The target is a DUF3168 domain-containing protein from Oscillospiraceae. The site of interest on it combines aromatic and aliphatic side chains with many acidic ones, and the binder is a nanobody.

Target sequence: MKEPKDVRAILTATGLPVAYRMWEEGKSPDPPFCVYYAGQANNMAADGVVYFSAQRYTIELYTDAKEPETEALVERALTAAGIYWTKDETYIESEHMHEIIYEIEV

Starting nanobody: QVQLVESGGGLVQAGGSLRLSCAASGFTFIDARMAWYRQAPGKEREWVAAIIIRIGYTKYADSVKGRFTISRDNAKNTVYLQMNSLKPEDTAVYYCYVYDRGDYWGQGTQVTVSA

Numbering runs sequentially along each chain, without an antibody scheme. The target's site includes loop residues from R21 to P31, strand residues such as F33, V35, E60, Y62, I92 and M97, and a helical turn from E93 to E95. Every structure and binding effect described here is computed, and none is measured. Each round makes replacements in the parent, the best design so far.

What happens with A50G and I51N in CDR2? Predicted binding is essentially unchanged, and the parent stays. Both original residues only graze target E95. Glycine does the same, while N51 forms a backbone hydrogen bond to it. Other contacts appear, including a salt bridge from binder K59 to target D64, but bring no net benefit.

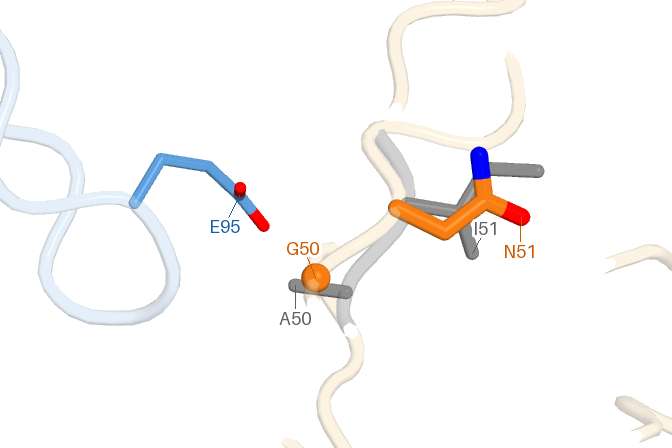
I51N and A50G beside target E95, with old side chains gray, new ones orange and target residues blue. Only one of the repeated predictions is pictured each time, with dashes for its possible hydrogen bonds; the description keeps to bonds found in a majority of the models.

How does CDR2 respond to G56D and Y57R? The result is a predicted loss. In the parent, G56 brushes target S28, and Y57 nestles among target S28, P31, F33, E95 and M97. The variant cannot be placed reliably, so its contacts are unknown. Charges may suit this largely nonpolar patch poorly, though neither replacement is tested alone.

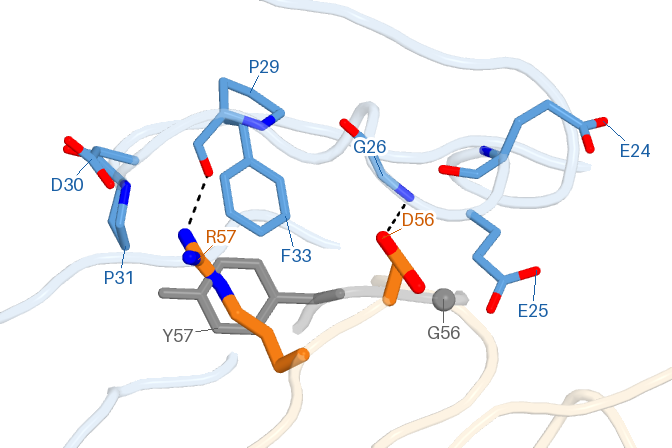
Y57R and G56D, with target residues including E25, D30, P31 and F33.

What about larger side chains in CDR2, A50I and I51F? The pair is predicted to be harmless but is not kept. I50 rests against target E95, which alanine only skims, while F51 makes no consistent contact. Target Y62 gains a hydrogen bond from binder R54 and loses its packing with binder I52, so the effects may cancel.

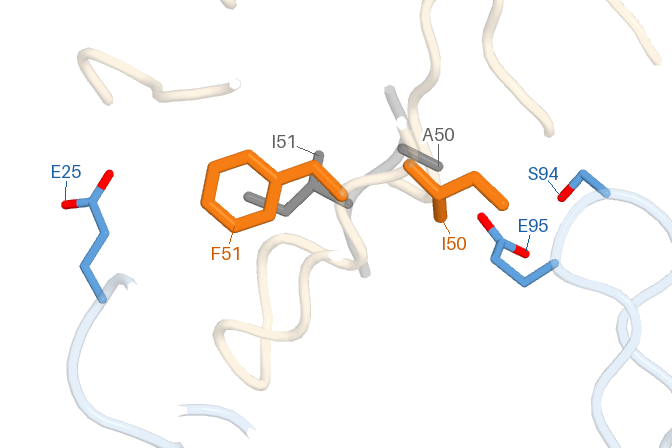
A50I and I51F, with target E25, S94 and E95.

Where do Y57D and T58V, also in CDR2, lead? They bring a large predicted loss, with no trustworthy placement of the variant. The parent's T58 bonds to target S28 through its backbone, which valine could in principle also do. Trading the broad ring at 57 for a small acid seems the likelier cause, but the two effects are not separated.

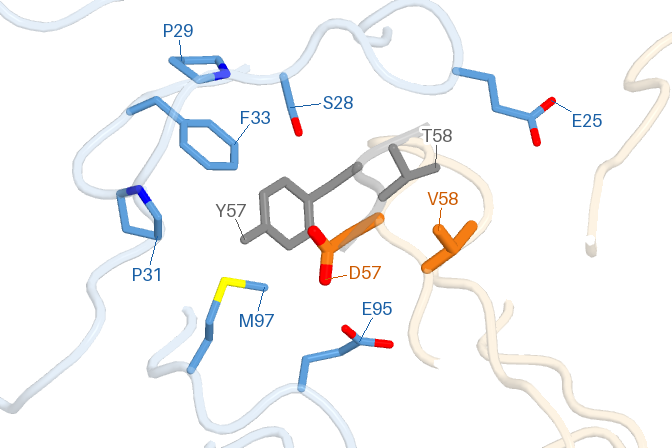
Y57D and T58V, with target S28, P31, F33, E95 and M97.

What follows from D31T in CDR1 with G56R in CDR2? Predicted binding is improved, and this design becomes the parent. Position 31 has no lasting contact before or after. R56 lies against target M22 and E25 and forms a salt bridge with E25, which glycine cannot do. Binder W47, A50 and I51 also gain contacts with the target's helical turn. The new charge pair is a plausible explanation, although D31T may contribute.

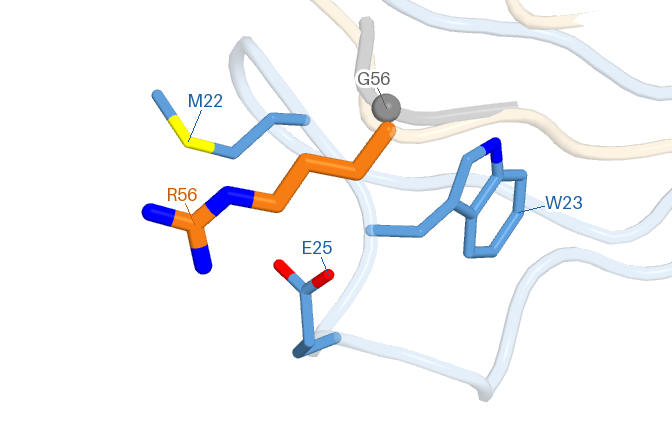
G56R, with target M22, W23 and E25.

What does removing a hydroxyl through Y57F do? The calculation is indifferent, and tyrosine stays. Phenylalanine touches the same target residues, S28, P31, F33, E95 and M97, suggesting that the ring does the packing. Binder I51 loses its backbone bond to target E95, and binder Y99 its contact with target E93, at no evident cost.

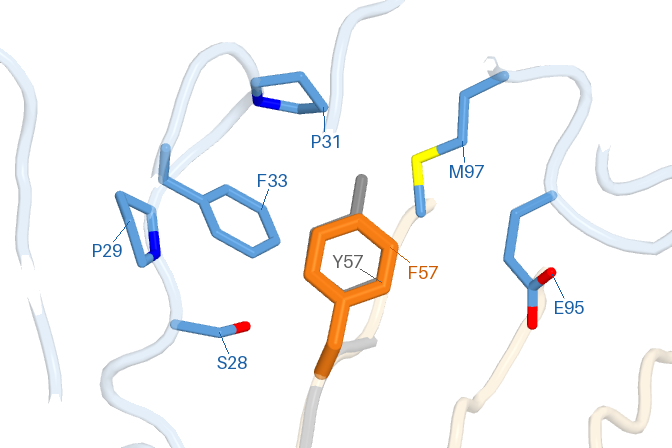
Y57F among target S28, P29, P31, F33, E95 and M97.

How does I52K fare in CDR2? It is disfavored by the calculation. Isoleucine sits against target Y62 and E95, whereas lysine keeps only Y62 and makes no salt bridge with the glutamate. Binder I51 and Y57 lose their E95 contacts too. This position appears to suit a branched nonpolar side chain, despite the acid nearby.

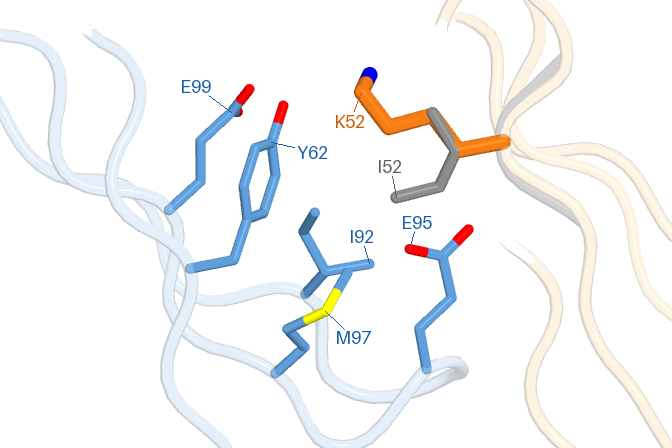
I52K, with target Y62, I92, E95, M97 and E99.

What if R56G is combined with Y57S? Predicted binding is sharply reduced. Glycine gives up the salt bridge to target E25 and the packing against M22, and serine only skirts target S28, F33 and M97, where tyrosine fits closely. New contacts elsewhere, including a salt bridge from binder K65 to target D30, do not compensate.

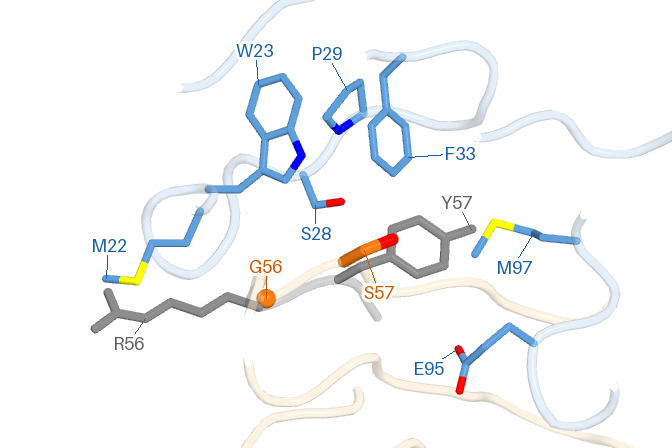
Y57S and R56G, with target M22, W23, S28, F33 and M97.

What comes of R33Y in CDR1 and Y97R in CDR3? Predicted binding stays about level, so the parent is retained. Binder Y33 keeps the contact with target I92, exchanges the salt bridge to target E99 for a hydrogen bond, and reaches S94 and E95. Binder R97 touches target S94, as tyrosine does, and adds E93. A busier interface is not necessarily a better one.

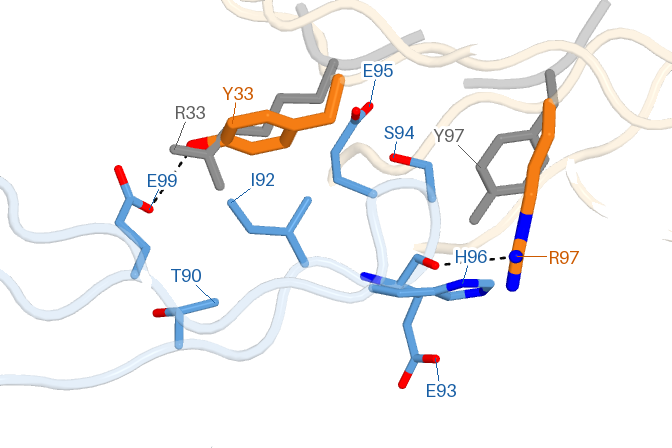
R33Y and Y97R, with target I92, E93, S94, E95 and E99.

And R33Q, paired with T58S in CDR2? This round gives a predicted gain, and both replacements are carried forward. Glutamine stays against target I92 without the salt bridge to target E99, and serine preserves the backbone bond to target S28. Binder I52 now reaches target I92, and binder K59 meets target E95. The smaller side chains may let their neighbors settle closer, but neither can be credited alone.

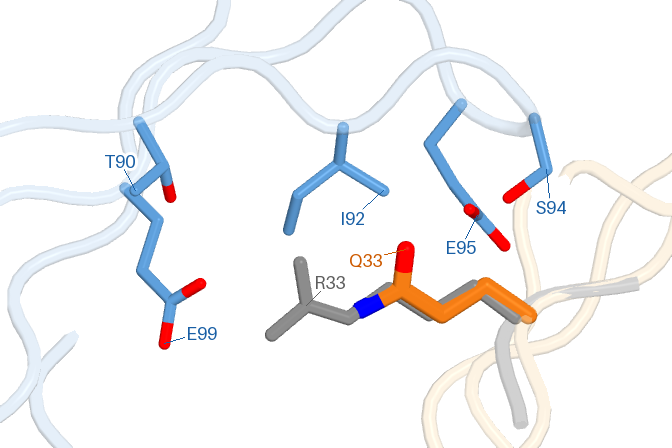
R33Q, with target T90, I92, S94, E95 and E99.

What is the effect of R54N in CDR2 with Y99F in CDR3? The pair is predicted to be very harmful. Asparagine loses arginine's salt bridge to target E60 and makes only glancing contact with target R21 and M22. Binder R72 also loses its bridge to target E25. Since F99 still leans on target E93, suspicion falls mainly on position 54.

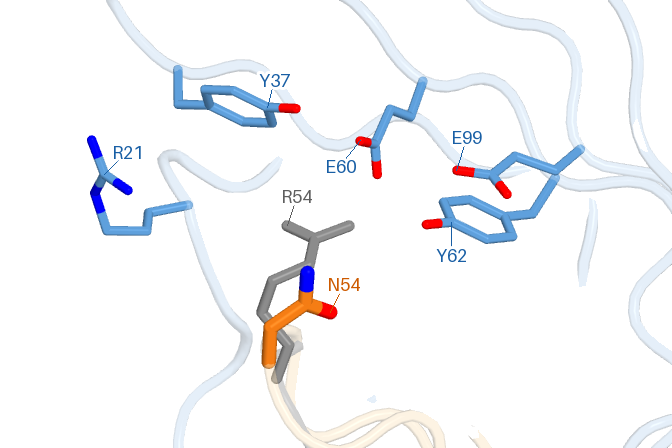
R54N, with target R21, Y37, E60, Y62 and E99.

How does R54I behave by itself? Predicted binding is reduced. Like asparagine, isoleucine forfeits the salt bridge to target E60 and scarcely reaches R21 and M22. This isolated replacement supports the inference that position 54 needs a long, positively charged side chain.

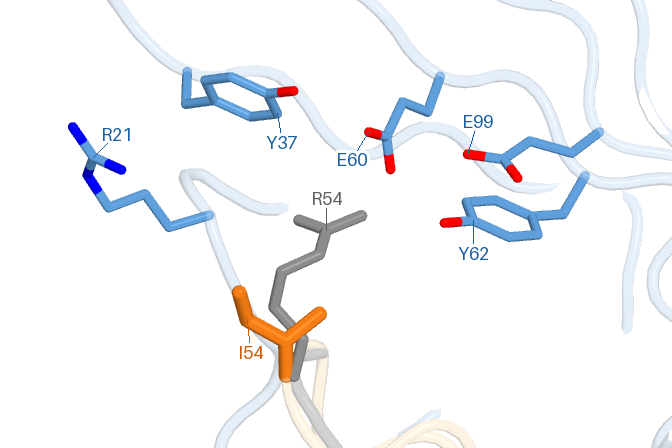
R54I, with target R21, Y37, E60, Y62 and E99.

What do I55M in CDR2 and Y97N in CDR3 bring? They are strongly disfavored by the calculation, and the variant's position on the target is uncertain. In the parent, I55 shares a backbone hydrogen bond with target W23 and fits against target F33, V35 and Y62, while Y97 contacts target S94. Flexible methionine may fill that hydrophobic patch less well, but the lost tyrosine could also matter.

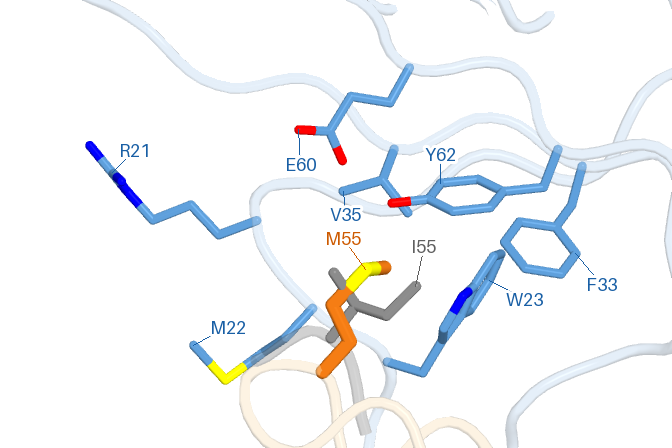
I55M laid onto the parent's pose, with target W23, F33, V35 and Y62.

What about I51S in CDR2 with Y99T in CDR3? Together they give a predicted loss. Serine retains the backbone bond to target E95, but threonine loses tyrosine's packing against target E93 and just brushes S94. Binder I52, R56 and K59 also shed some packing. The missing ring is a reasonable suspect, though it is not isolated.

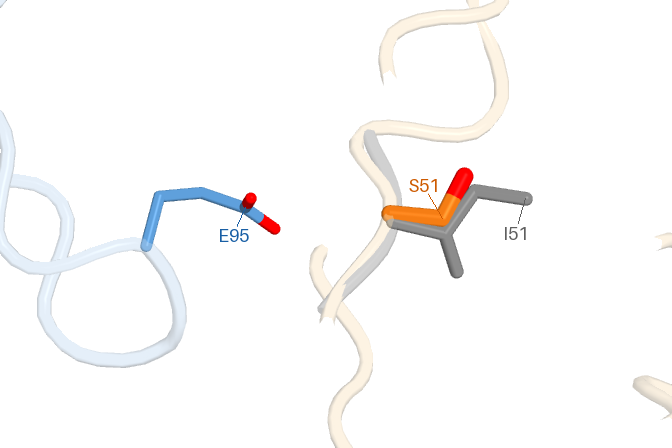
I51S beside target E95.

How does the interface respond to S58D? Predicted binding is greatly reduced. Aspartate keeps the backbone bond to target S28 and even adds a hydrogen bond there, so its own contacts do not explain the result. Elsewhere, binder R54 and K59 gain salt bridges, but R56 loses its bridge to target E25, and W47 and A50 lose contacts with the helical turn. An extra negative charge may shift the binder on this acidic surface.

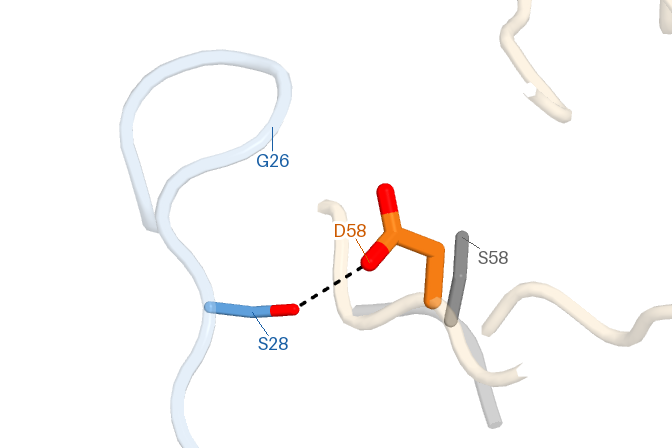
S58D, with target G26 and S28.

What does Y99H do in CDR3? It is predicted to be harmless, and the parent keeps tyrosine. Histidine lies against target E93 just as tyrosine does, suggesting that a smaller flat ring can serve here.

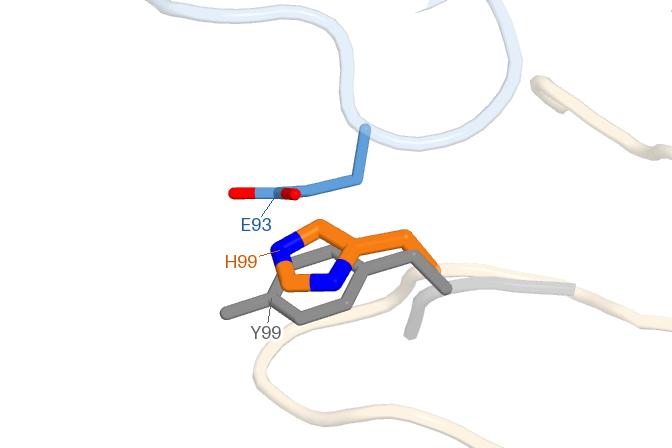
Y99H beside target E93.

What happens when Y57F is tried on the current parent? It is predicted to be helpful and is kept. The ring again contacts target S28, P31, F33, E95 and M97, while binder K59 loses its packing against E95. The contacts do not explain why a formerly neutral replacement now helps. The parent has since acquired R33Q and T58S, so the effect may depend on that background.

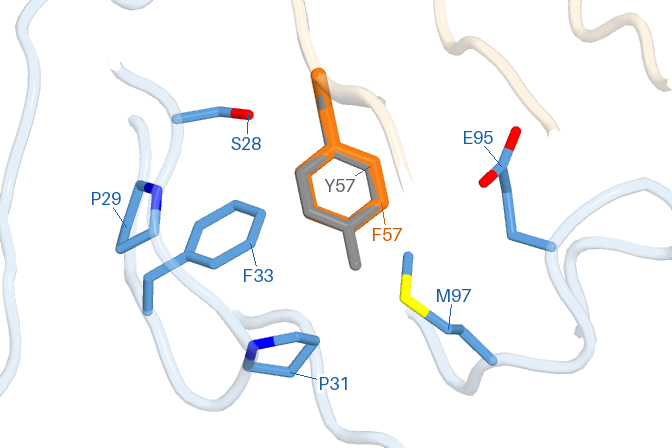
Y57F, with target S28, P29, P31, F33, E95 and M97.

How does an aliphatic side chain compare, in F57I? It produces a large predicted loss. Isoleucine keeps target S28 and F33 and adds W23, but loses P31, E95 and M97. Binder I52 also parts from target Y62, and binder I55 from target F33. Hydrophobicity alone seems insufficient without the breadth of a ring.

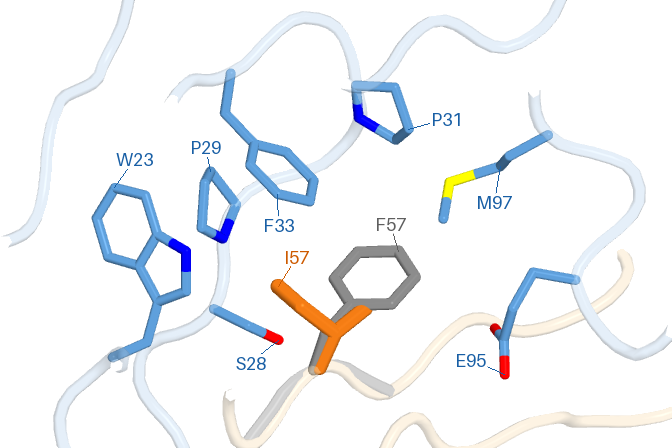
F57I, with target W23, S28, P31, F33, E95 and M97.

The best design overall carries D31T, R33Q, G56R, Y57F and T58S. Its predicted binding is greatly improved over the start, and its interface is modelled with confidence.

Final sequence: QVQLVESGGGLVQAGGSLRLSCAASGFTFITAQMAWYRQAPGKEREWVAAIIIRIRFSKYADSVKGRFTISRDNAKNTVYLQMNSLKPEDTAVYYCYVYDRGDYWGQGTQVTVSA

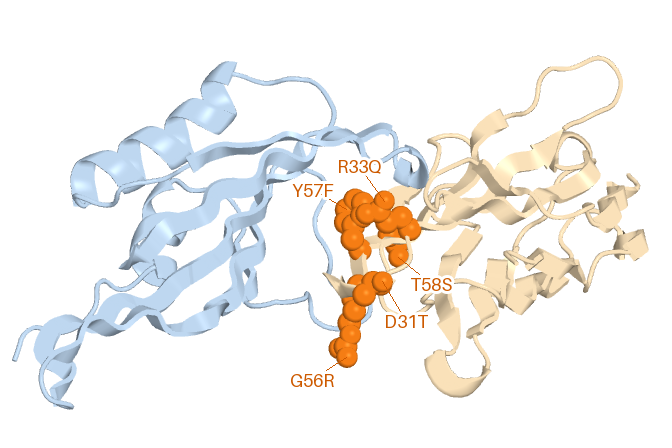
The final complex, with the target pale blue, the binder pale orange and side chains that differ from the start as orange spheres.

So what does this target want from a binder? The predictions favor an interface carried by CDR2. At its center is an aromatic ring at 57, preferably phenylalanine in the final background, against target P31, F33 and M97. Beside it sit branched nonpolar side chains at 52 and, less certainly, 55. Arginines at 54 and 56 pair with target E60 and E25, and a small neutral residue at 58 bonds through its backbone to target S28. In CDR3, a ring at 99 appears to suit target E93, while binder positions 33, 50 and 51 are more permissive.

The predictions argue against giving up the ring at 57 or the arginine at 54, and against lysine at 52 or aspartate at 58. Positive charge is favored where it reaches an acidic partner and leaves the nonpolar center intact.